Student: The target is the ribonuclease P protein component from Gammaproteobacteria, and the binder is an antibody Fv.

Target sequence: MPWRVWGALRVNNQVKWGTEPSRNPVDACLPRQVRLRRAGDFRNLFARPAISVDACFAVRARRNGDQPARLGLAVSKKCARRAVDRNRIKRVVRESFRCRRHRLHGIDLVVVCRQRAVTLPNSRLFPSLTAHWKRLCATS

Starting heavy and light chains, each numbered sequentially from its first residue: VH: QVQLVQSGAEVKKPGASVKVSCKASGYNLTEYFMHWVRQAPGQGLEWMGRILIASDLIKYAPRLQDRVTMTRDTSTSTVYMELSSLRSEDTAVYYCASTTNYSSYWGQGTTVTVSS VL: DVVMTQSPLSLPVTLGQPASISCKSSQSLLDSYSDKYFNWFQQRPGQSPRRLIYQVSKRQPGVPDRFSGSGSGTDFTLKISRVEAEDVGVYYCLQLIQGRLLFGQGTRLEIK

The predicted pose of the binder on its target:
């Protein structure tokens, strides 16, 4: 397997060009400083209107003072009743974020799952998230 | 202890190019922007551009975008700024800096003198 | 473009007296998605700039409490309650905005 298959995307808090692909779960590959963890950070983002919305996801964002991008997830039982569905949505969002997070530098964001996302395959969810990331990048 | 250590002073003729290096030690800055800022004698600070070391994401100041190139070598934690088609008004001290909402680190500066 | 304007540009001060430096931006620097990203830097003669104040009013570690920052919207102020000889230098306001560093022109503080 060529070590460049995954591109330049960081896996373990350090960029190493040509690093072999990791088989770790997406959560295990995201460093702690790229997760929104504190309730206050979530409250701050939910106090603001969503800045990018489609049928699958609503995204809320703020600038974070040129720190690495951070991701929060809001995938409720109202959005996805089955745990397997919630876990699928979370994995898709984290993987999409992991692949693009350097382009989102300086932004803290929360992705809110909408019910339509559950009914769609991953092949439809990834383009939706990419479109959201592009809209966020256009403001930087 | 974080240090940004820059290459030494340079004297250049008009029309030449200069390439200044900035090595980060004591801390890995690959997840953060590295900025280049210059200061002509007796003048204020002028932002030249920045690069995100981890992903080679670059933004240049519009006034300089045709003459400035920023690169990096992640294996040595080093960022480079190259300024081409030098003019006498490019005589300045050139700084690398990493400034975020939580931290601010500056190199010692590199004096570039452009004279005939 | 956002422009940061400092006043005064030259500030002679008697030792032990207070000093005040103003910085105004041409546009509001707070938006619905941003924190406060306003800073004050000091450059002593022959040295690199160093940050004194971040997030409008927070002092960097090691900065004496005679330095204070305040402001909101477009108007920001750095105050030195009692100027000491070591405070000689040039003071810059700086805004972190959209991955750029936007500097004011600088205020040269001198002891008269």
């Amino acid at each position: 397997m060529p070590w460049r298959v995954w591109g330049a995307l960081r896996v373990n808090n350090q960029v190493k060009w040509g690093t072999e692909p990791s088989r770790n779960p997406v959560d295990a590959c995201l460093p702690r400083q790229v997760r929104l963890r504190r309730a206050g950070d979530f409250r701050n983002l939910f106090a603001r209107p969503a800045i990018s919305v489609d049928a699958c996801f609503a995204v809320r964002a703020r600038r974070n003072g040129d720190q690495p991008a951070r991701l929060g997830l809001a995938v409720s039982k109202k959005c996805a009743r089955r745990a397997v569905d919630r876990n699928r949505i979370k994995r898709v969002v984290r993987e999409s974020f992991r692949c693009r997070r350097h382009r989102l530098h300086g932004i803290d964001l929360v992705v809110v799952c909408r019910q339509r996302a559950v009914t769609l395959p991953n092949s439809r969810l990834f383009p939706s998230l990419t479109a959201h990331w592009k809209r966020l990048c256009a403001t930087s | 202890q974080v240090q940004l250590v820059q290459s030494g002073a340079e004297v250049k003729k008009p029309g030449a190019s200069v390439k200044v290096s900035c090595k980060a030690s004591g801390y890995n800055l690959t997840e953060y922007f590295m900025h280049w800022v210059r200061q002509a004698p007796g003048q204020g600070l002028e932002w030249m551009g920045r690069i995100l070391i981890a992903s080679d994401l670059i933004k240049y100041a519009p006034r300089l975008q045709d003459r400035v190139t920023m690169t990096r070598d992640t294996s040595t934690s080093t960022v480079y700024m190259e300024l081409s088609s030098l003019r006498s008004e490019d005589t300045a001290v050139y700084y690398c800096a990493s400034t975020t909402n939580y931290s601010s680190y500056w190199g010692q500066g590199t004096t570039v003198t452009v004279s005939s | 473009d956002v422009v940061m304007t400092q006043s005064p540009l030259s500030l002679p001060v008697t030792l032990g007296q207070p000093a005040s430096i103003s910085c105004k931006s041409s546009q509001s620097l707070l938006d619905s998605y941003s924190d406060k990203y306003f800073n004050w830097f000091q450059q002593r003669p022959g040295q690199s700039p160093r940050r004194l104040i971040y997030q409008v009013s927070k002092r960097q570690p090691g900065v004496p409490d005679r330095f204070s920052g305040s402001g909101s919207g477009t108007d920001f102020t750095l105050k030195i309650s009692r100027v000491e000889a070591e405070d000689v230098g040039v003071y810059y306001c700086l805004q972190l905005i959209q991955g750029r560093l936007l500097f004011g022109q600088g205020t040269r503080l001198e002891i008269k």

Tutor: Both the structures and the effects discussed here are computed by a structure prediction model, not measured, and real binding may differ.

Student: The first candidate carries light D31→E in the first light-chain loop. What does the extra length do?

Tutor: It comes out level with the starting design in the prediction, so the start remains the working design. D31 has no steady contact with the target, and E31 only grazes the target's R48. Both side chains are acidic, so with little contact at stake a near-tie is unsurprising, although the pose shifts somewhat.

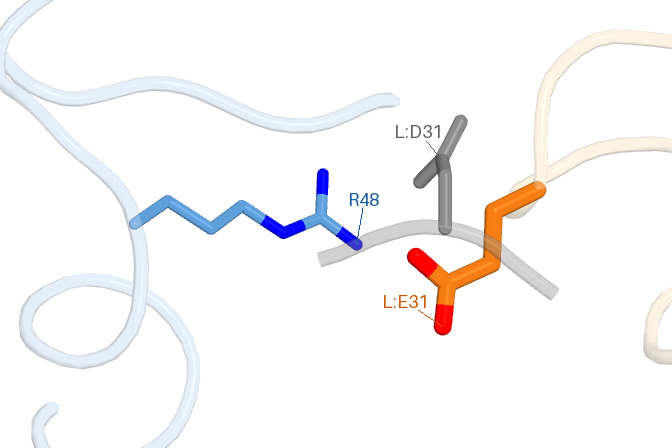
Light D31→E near the target's R48, with the old side chain in gray, the new one in orange and the target in blue. Only one of the repeated predictions is pictured each time, with dashes for its possible hydrogen bonds; the text follows the consensus of the predictions, so the two can differ.

Student: Next is heavy F33→A, in the first heavy-chain loop. F33 lies against the target's D66 and H105. How does alanine fare?

Tutor: This candidate comes out ahead in the prediction, and A33 is carried forward. Alanine hardly reaches D66 or H105, and heavy L52 loses its packing on H102. In exchange, heavy E31 now packs against P68, heavy H35 hydrogen-bonds to D66, and heavy T100 packs on Q67. A plausible reading is that removing the bulky ring lets its neighbors settle closer to the target.

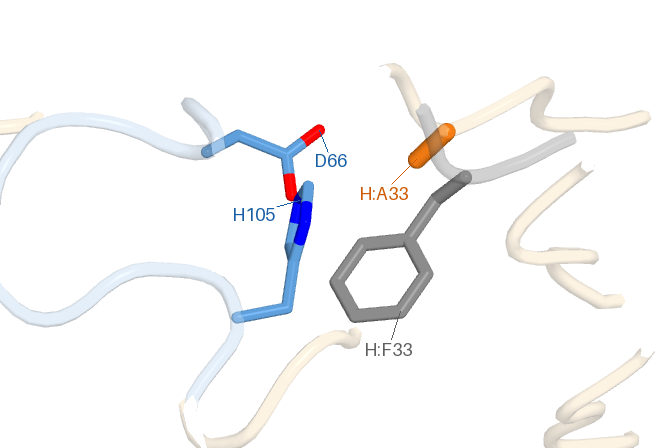
Heavy F33→A beside the target's D66 and H105.

Student: Now two mutations in the second heavy-chain loop, L52→I and I58→T. L52 packs on the target's H105, while I58 has no steady contact. What is the result?

Tutor: The pair is favored by the calculation, and both mutations join the working design. I52 keeps the packing on H105, and T58 is as free of steady contact as I58 was. Elsewhere, heavy N101, light Y33 and light Q98 each lose a hydrogen bond to the target's backbone, at N64, L136 and S140. The contacts therefore don't explain the gain, and the two mutations can't be credited separately.

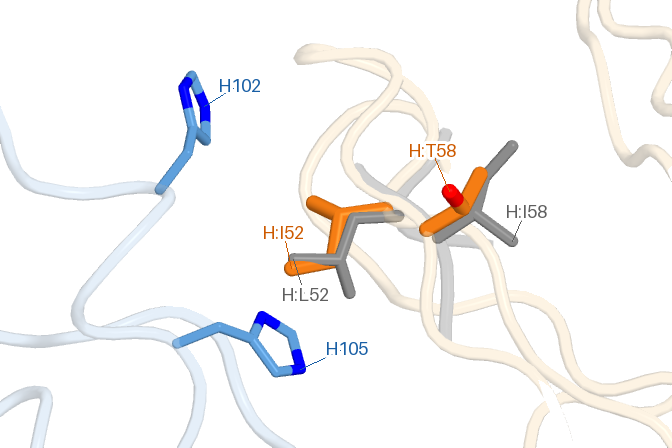
Heavy L52→I and I58→T, with the target's H102 and H105.

Student: The following candidate combines heavy A33→V with heavy Y102→R in the third heavy-chain loop, where Y102 packs on the target's Q67. Does it hold up?

Tutor: No, it falls far behind in the prediction, so the working design stays. V33 gains packing on H105, but R102 scarcely meets Q67, and heavy E31 loses its contact with P68. Exchanging a broad aromatic ring for a flexible, charged chain probably hurts at 102, though the valine may share the blame.

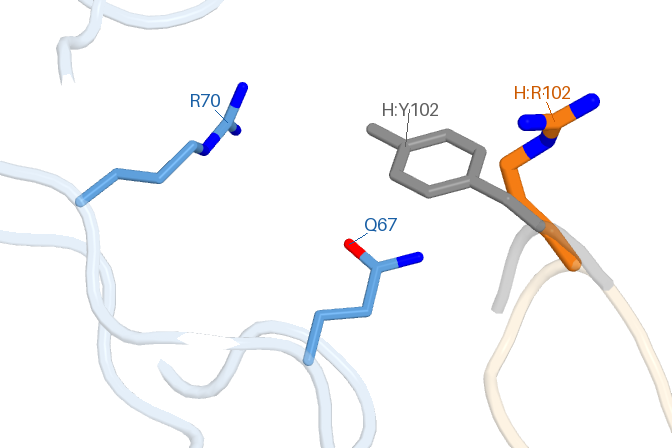
Heavy Y102→R near the target's Q67 and R70.

Student: Then comes heavy L57→Q. L57 packs on the target's H102 and R103. Could a polar side chain do the same job?

Tutor: This one is predicted to bind more weakly, and L57 stays. Q57 still packs on R103 but loses H102. The likely reason is that a polar amide is a poorer partner than leucine for hydrophobic packing there.

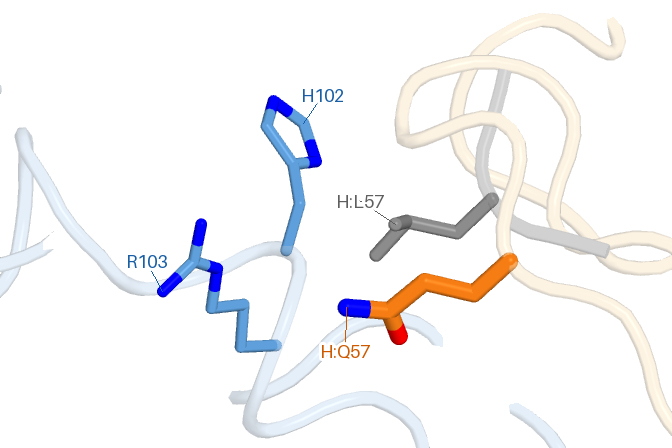
Heavy L57→Q at the target's H102 and R103.

Student: Another pair: heavy A33→Y and light Y33→F. The light-chain tyrosine is busy, packing on the target's I51, A61, R62, R63 and T139, with a hydrogen bond to T139 and backbone hydrogen bonds to R48 and R63. What happens?

Tutor: The pair is strongly disfavored by the calculation, and neither mutation is kept. The model can't settle on a reliable placement for this candidate, so its new contacts can't be read. Phenylalanine lacks tyrosine's hydroxyl, which may cost the bond to T139, but the bulky heavy-chain tyrosine could matter just as much.

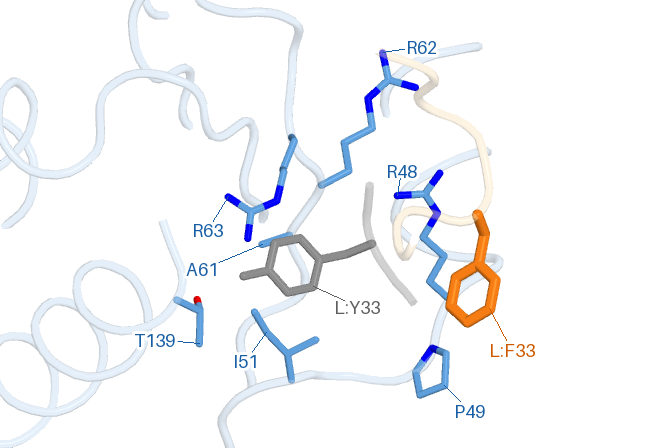
Light Y33→F laid onto the earlier design's pose, with the target's R48, P49, I51, A61, R62, R63 and T139.

Student: What about heavy Y32→E together with light D35→N? In the working design, Y32 packs on the target's P68 and D35 on R63.

Tutor: It lands far behind in the prediction, and the working design is unchanged. The antibody adopts a different pose in which neither E32 nor N35 has a steady contact. Glutamate has no ring to lay against P68, a likely part of the problem, but this pair can't separate the two effects.

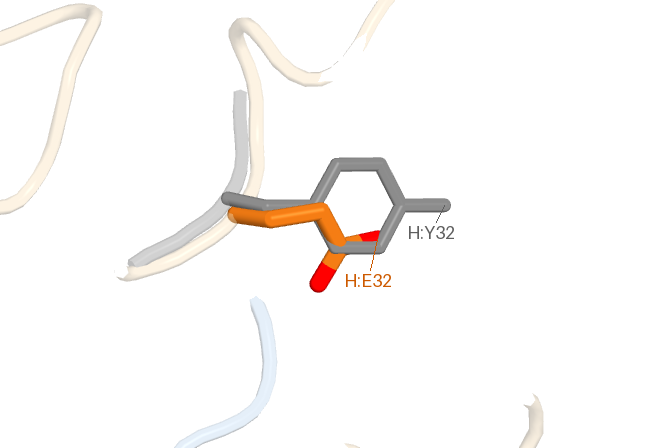
Heavy Y32→E, with the old binder laid onto the new pose and no target residue close enough to be drawn.

Student: The next candidate has heavy Y32→G and heavy T100→R. T100 packs on the target's D66 and Q67 and hydrogen-bonds to Q67. How does it compare?

Tutor: It is predicted to bind much more weakly, so both original residues stay. G32 only brushes H105, and R100 only brushes G65 and D66. The pose shifts, and heavy N101 and Y102 lose their packing on G65 and Q67. Glycine has no side chain to cover P68, which probably contributes, but the arginine is just as much a suspect.

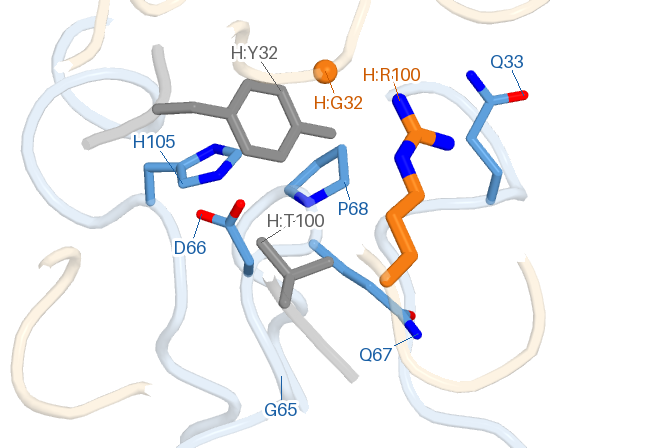
Heavy Y32→G and T100→R, with the target's Q33, G65, D66, Q67, P68 and H105.

Student: Now a single mutation, heavy N101→V. N101 packs on the target's G65 and pairs with it backbone to backbone. Does valine preserve that?

Tutor: It doesn't, and the candidate comes out far behind. V101 packs on Q67 instead, and the pose shifts. Heavy R50 gains a salt bridge with D66, and light Y37 and Q98 pick up packing on N64 and R63. Against that, heavy H35 loses its hydrogen bond to D66, and heavy S55 and L57 lose H102. The working design stays, and the lost grip on G65 is the likeliest cause.

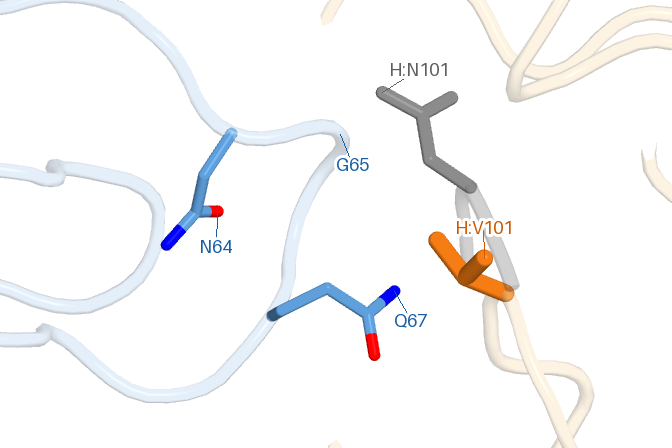
Heavy N101→V near the target's N64, G65 and Q67.

Student: Heavy E31→D shortens an acid that forms a salt bridge with the target's R101, hydrogen-bonds to H102 and packs on P68. Is the shorter version good enough?

Tutor: It ranks on a par with the working design, which is retained. D31 keeps all three contacts, presumably because the negative charge is preserved. The other changes are small: heavy I52 gains packing on H102, and light Y33 loses A61.

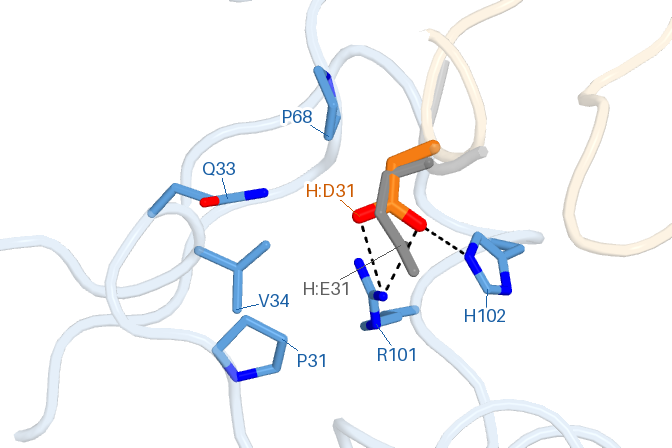
Heavy E31→D, with the target's P31, Q33, V34, P68, R101 and H102.

Student: Light D35→N returns, now with heavy L57→V. What does this combination do?

Tutor: It comes out behind in the prediction, and neither mutation is adopted. V57 and N35 both end without steady contacts, although heavy A33 gains H105 and heavy I52 gains H102. Valine is shorter than leucine, so it may simply not reach H102 and R103, but the asparagine's share remains unknown.

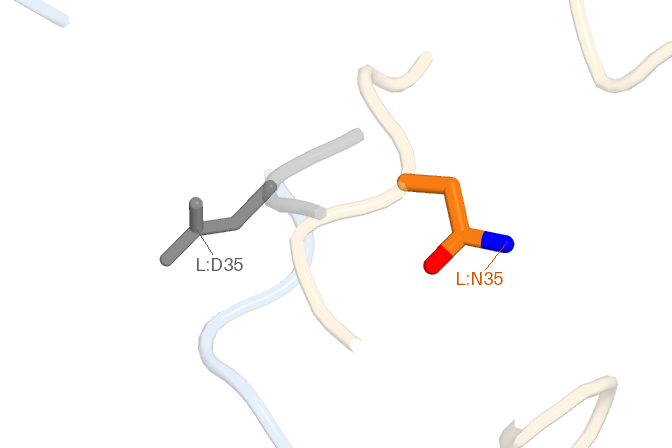
Light D35→N, with the old binder laid onto the new pose and no target residue close enough to be drawn.

Student: And the same light D35→N with heavy S55→G? S55 packs on the target's H102.

Tutor: This pair comes out ahead, and both mutations enter the working design. G55 barely meets H102, while N35 still packs on R63. Light D31 also gains a backbone hydrogen bond to R48. These modest changes don't clearly account for the improvement, and the credit can't be divided.

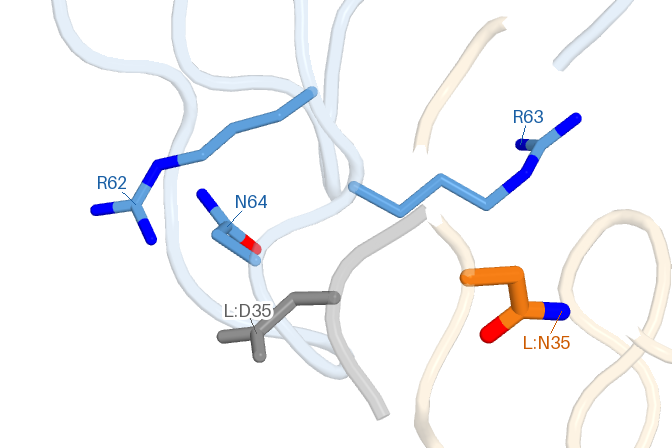
Light D35→N, with the target's R62, R63 and N64.

Student: Light D31→E comes up again, in this new setting. D31 now has its backbone bond to the target's R48 and a salt bridge with R63. Is the outcome the same as before?

Tutor: This time it is predicted to bind more weakly, so D31 stays. E31 hardly touches R48 or R63, and the pose shifts, although light N35 gains a hydrogen bond to R63's backbone. In the starting design D31 had no steady contact to lose; here the lost salt bridge probably matters.

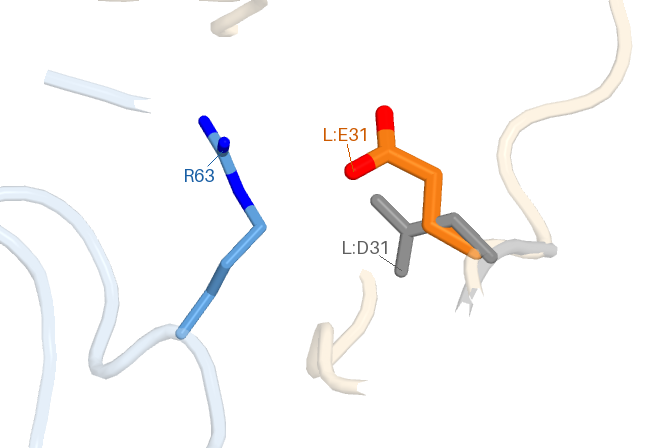
Light D31→E near the target's R63, with the old binder laid onto the new pose.

Student: Heavy L57→I swaps one greasy side chain for another of the same size. Does the shape matter?

Tutor: Hardly: the two are neck and neck in the prediction, and the working design keeps L57. Despite a shift in pose, I57 still packs on H102 and R103, as one might expect from a hydrophobic side chain of equal size.

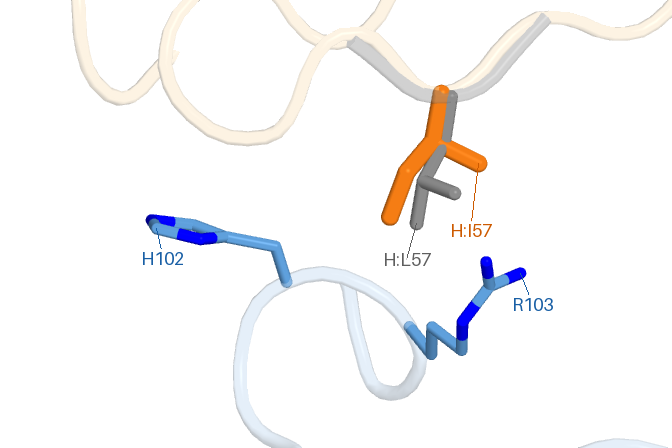
Heavy L57→I at the target's H102 and R103, with the old binder laid onto the new pose.

Student: Next, heavy Y32→N is paired with light L96→F in the third light-chain loop, where L96 packs on the target's D66. What is the verdict?

Tutor: The pair is disfavored by the calculation and goes no further. N32 only skims P68 and H105, whereas F96 packs on both G65 and D66. Heavy N101 trades its hold on G65 for Q67, and heavy T100 loses D66. Light Y33 and Y37 gain R48 and N64. Losing the tyrosine ring beside P68 is a reasonable suspect, but the phenylalanine can't be cleared.

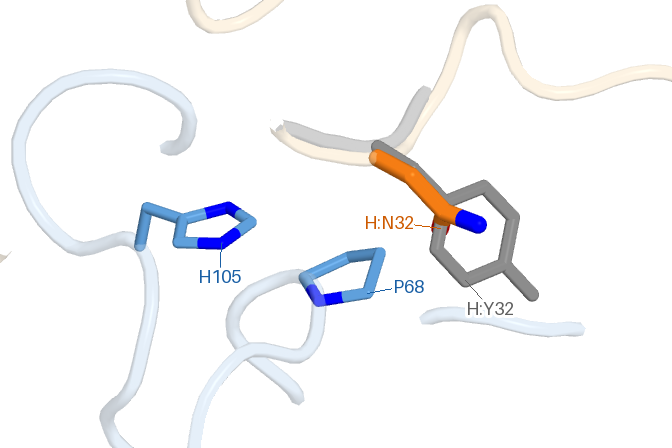
Heavy Y32→N near the target's P68 and H105, with the old binder laid onto the new pose.

Student: Light L96→I tests that light-chain position alone. How does it do?

Tutor: It is predicted to bind more weakly than the working design, which keeps L96. I96 packs on G65 as well as D66, so its own contacts don't explain the drop. Elsewhere, heavy T100 loses D66, heavy N101 loses its packing on G65, and light Y33 loses its backbone pairing with R63. Light K36 also sits near R62, where like charges may repel.

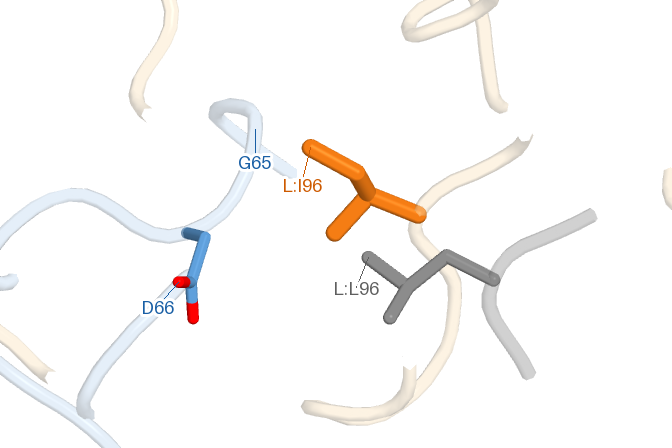
Light L96→I beside the target's G65 and D66.

Student: So which design is the overall best?

Tutor: It is the working design with heavy F33→A, L52→I, I58→T and S55→G plus light D35→N, and it comes out far ahead of the start in the prediction.

Final heavy and light chains: VH: QVQLVQSGAEVKKPGASVKVSCKASGYNLTEYAMHWVRQAPGQGLEWMGRIIIAGDLTKYAPRLQDRVTMTRDTSTSTVYMELSSLRSEDTAVYYCASTTNYSSYWGQGTTVTVSS VL: DVVMTQSPLSLPVTLGQPASISCKSSQSLLDSYSNKYFNWFQQRPGQSPRRLIYQVSKRQPGVPDRFSGSGSGTDFTLKISRVEAEDVGVYYCLQLIQGRLLFGQGTRLEIK

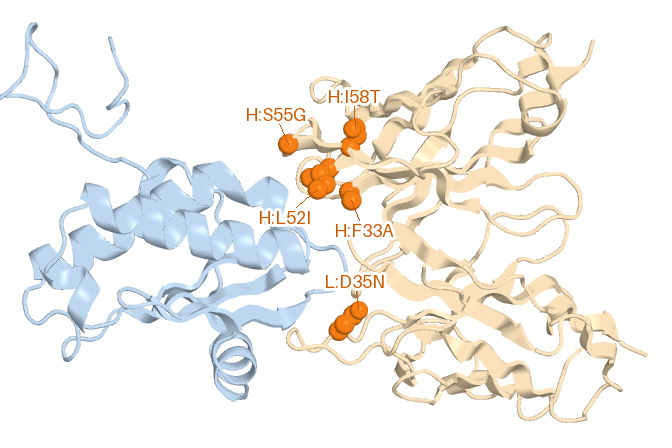
The whole final complex, with the target in pale blue, the binder in pale orange and the side chains that differ from the start as orange spheres.

Student: What does this target seem to want from a binder?

Tutor: The predictions favor acids facing its arginines. At heavy 31, glutamate or aspartate serves about equally well opposite R101; at light 31, aspartate is the better choice once it bridges R63. Heavy 33 favors small alanine: phenylalanine trails it directly, and valine and tyrosine appear only in losing pairs.

Heavy 57 wants leucine or isoleucine against H102 and R103. Glutamine is weaker, and valine lost in a pair. Heavy N101 should stay to hold G65, and light L96 is preferred over isoleucine. Keeping tyrosine at heavy 32, against P68, looks wise, since glutamate, glycine and asparagine all lost, though always with a partner mutation. The evidence for heavy T100 and Y102, both at Q67, and for light Y33 is similarly shared.

Heavy I52, T58 and G55 and light N35 are supported only as parts of winning pairs, and N35 also appeared in two losing ones. What the predictions advise against is bulk at heavy 33, polar or shortened side chains at heavy 57, and anything that disturbs the contact with G65.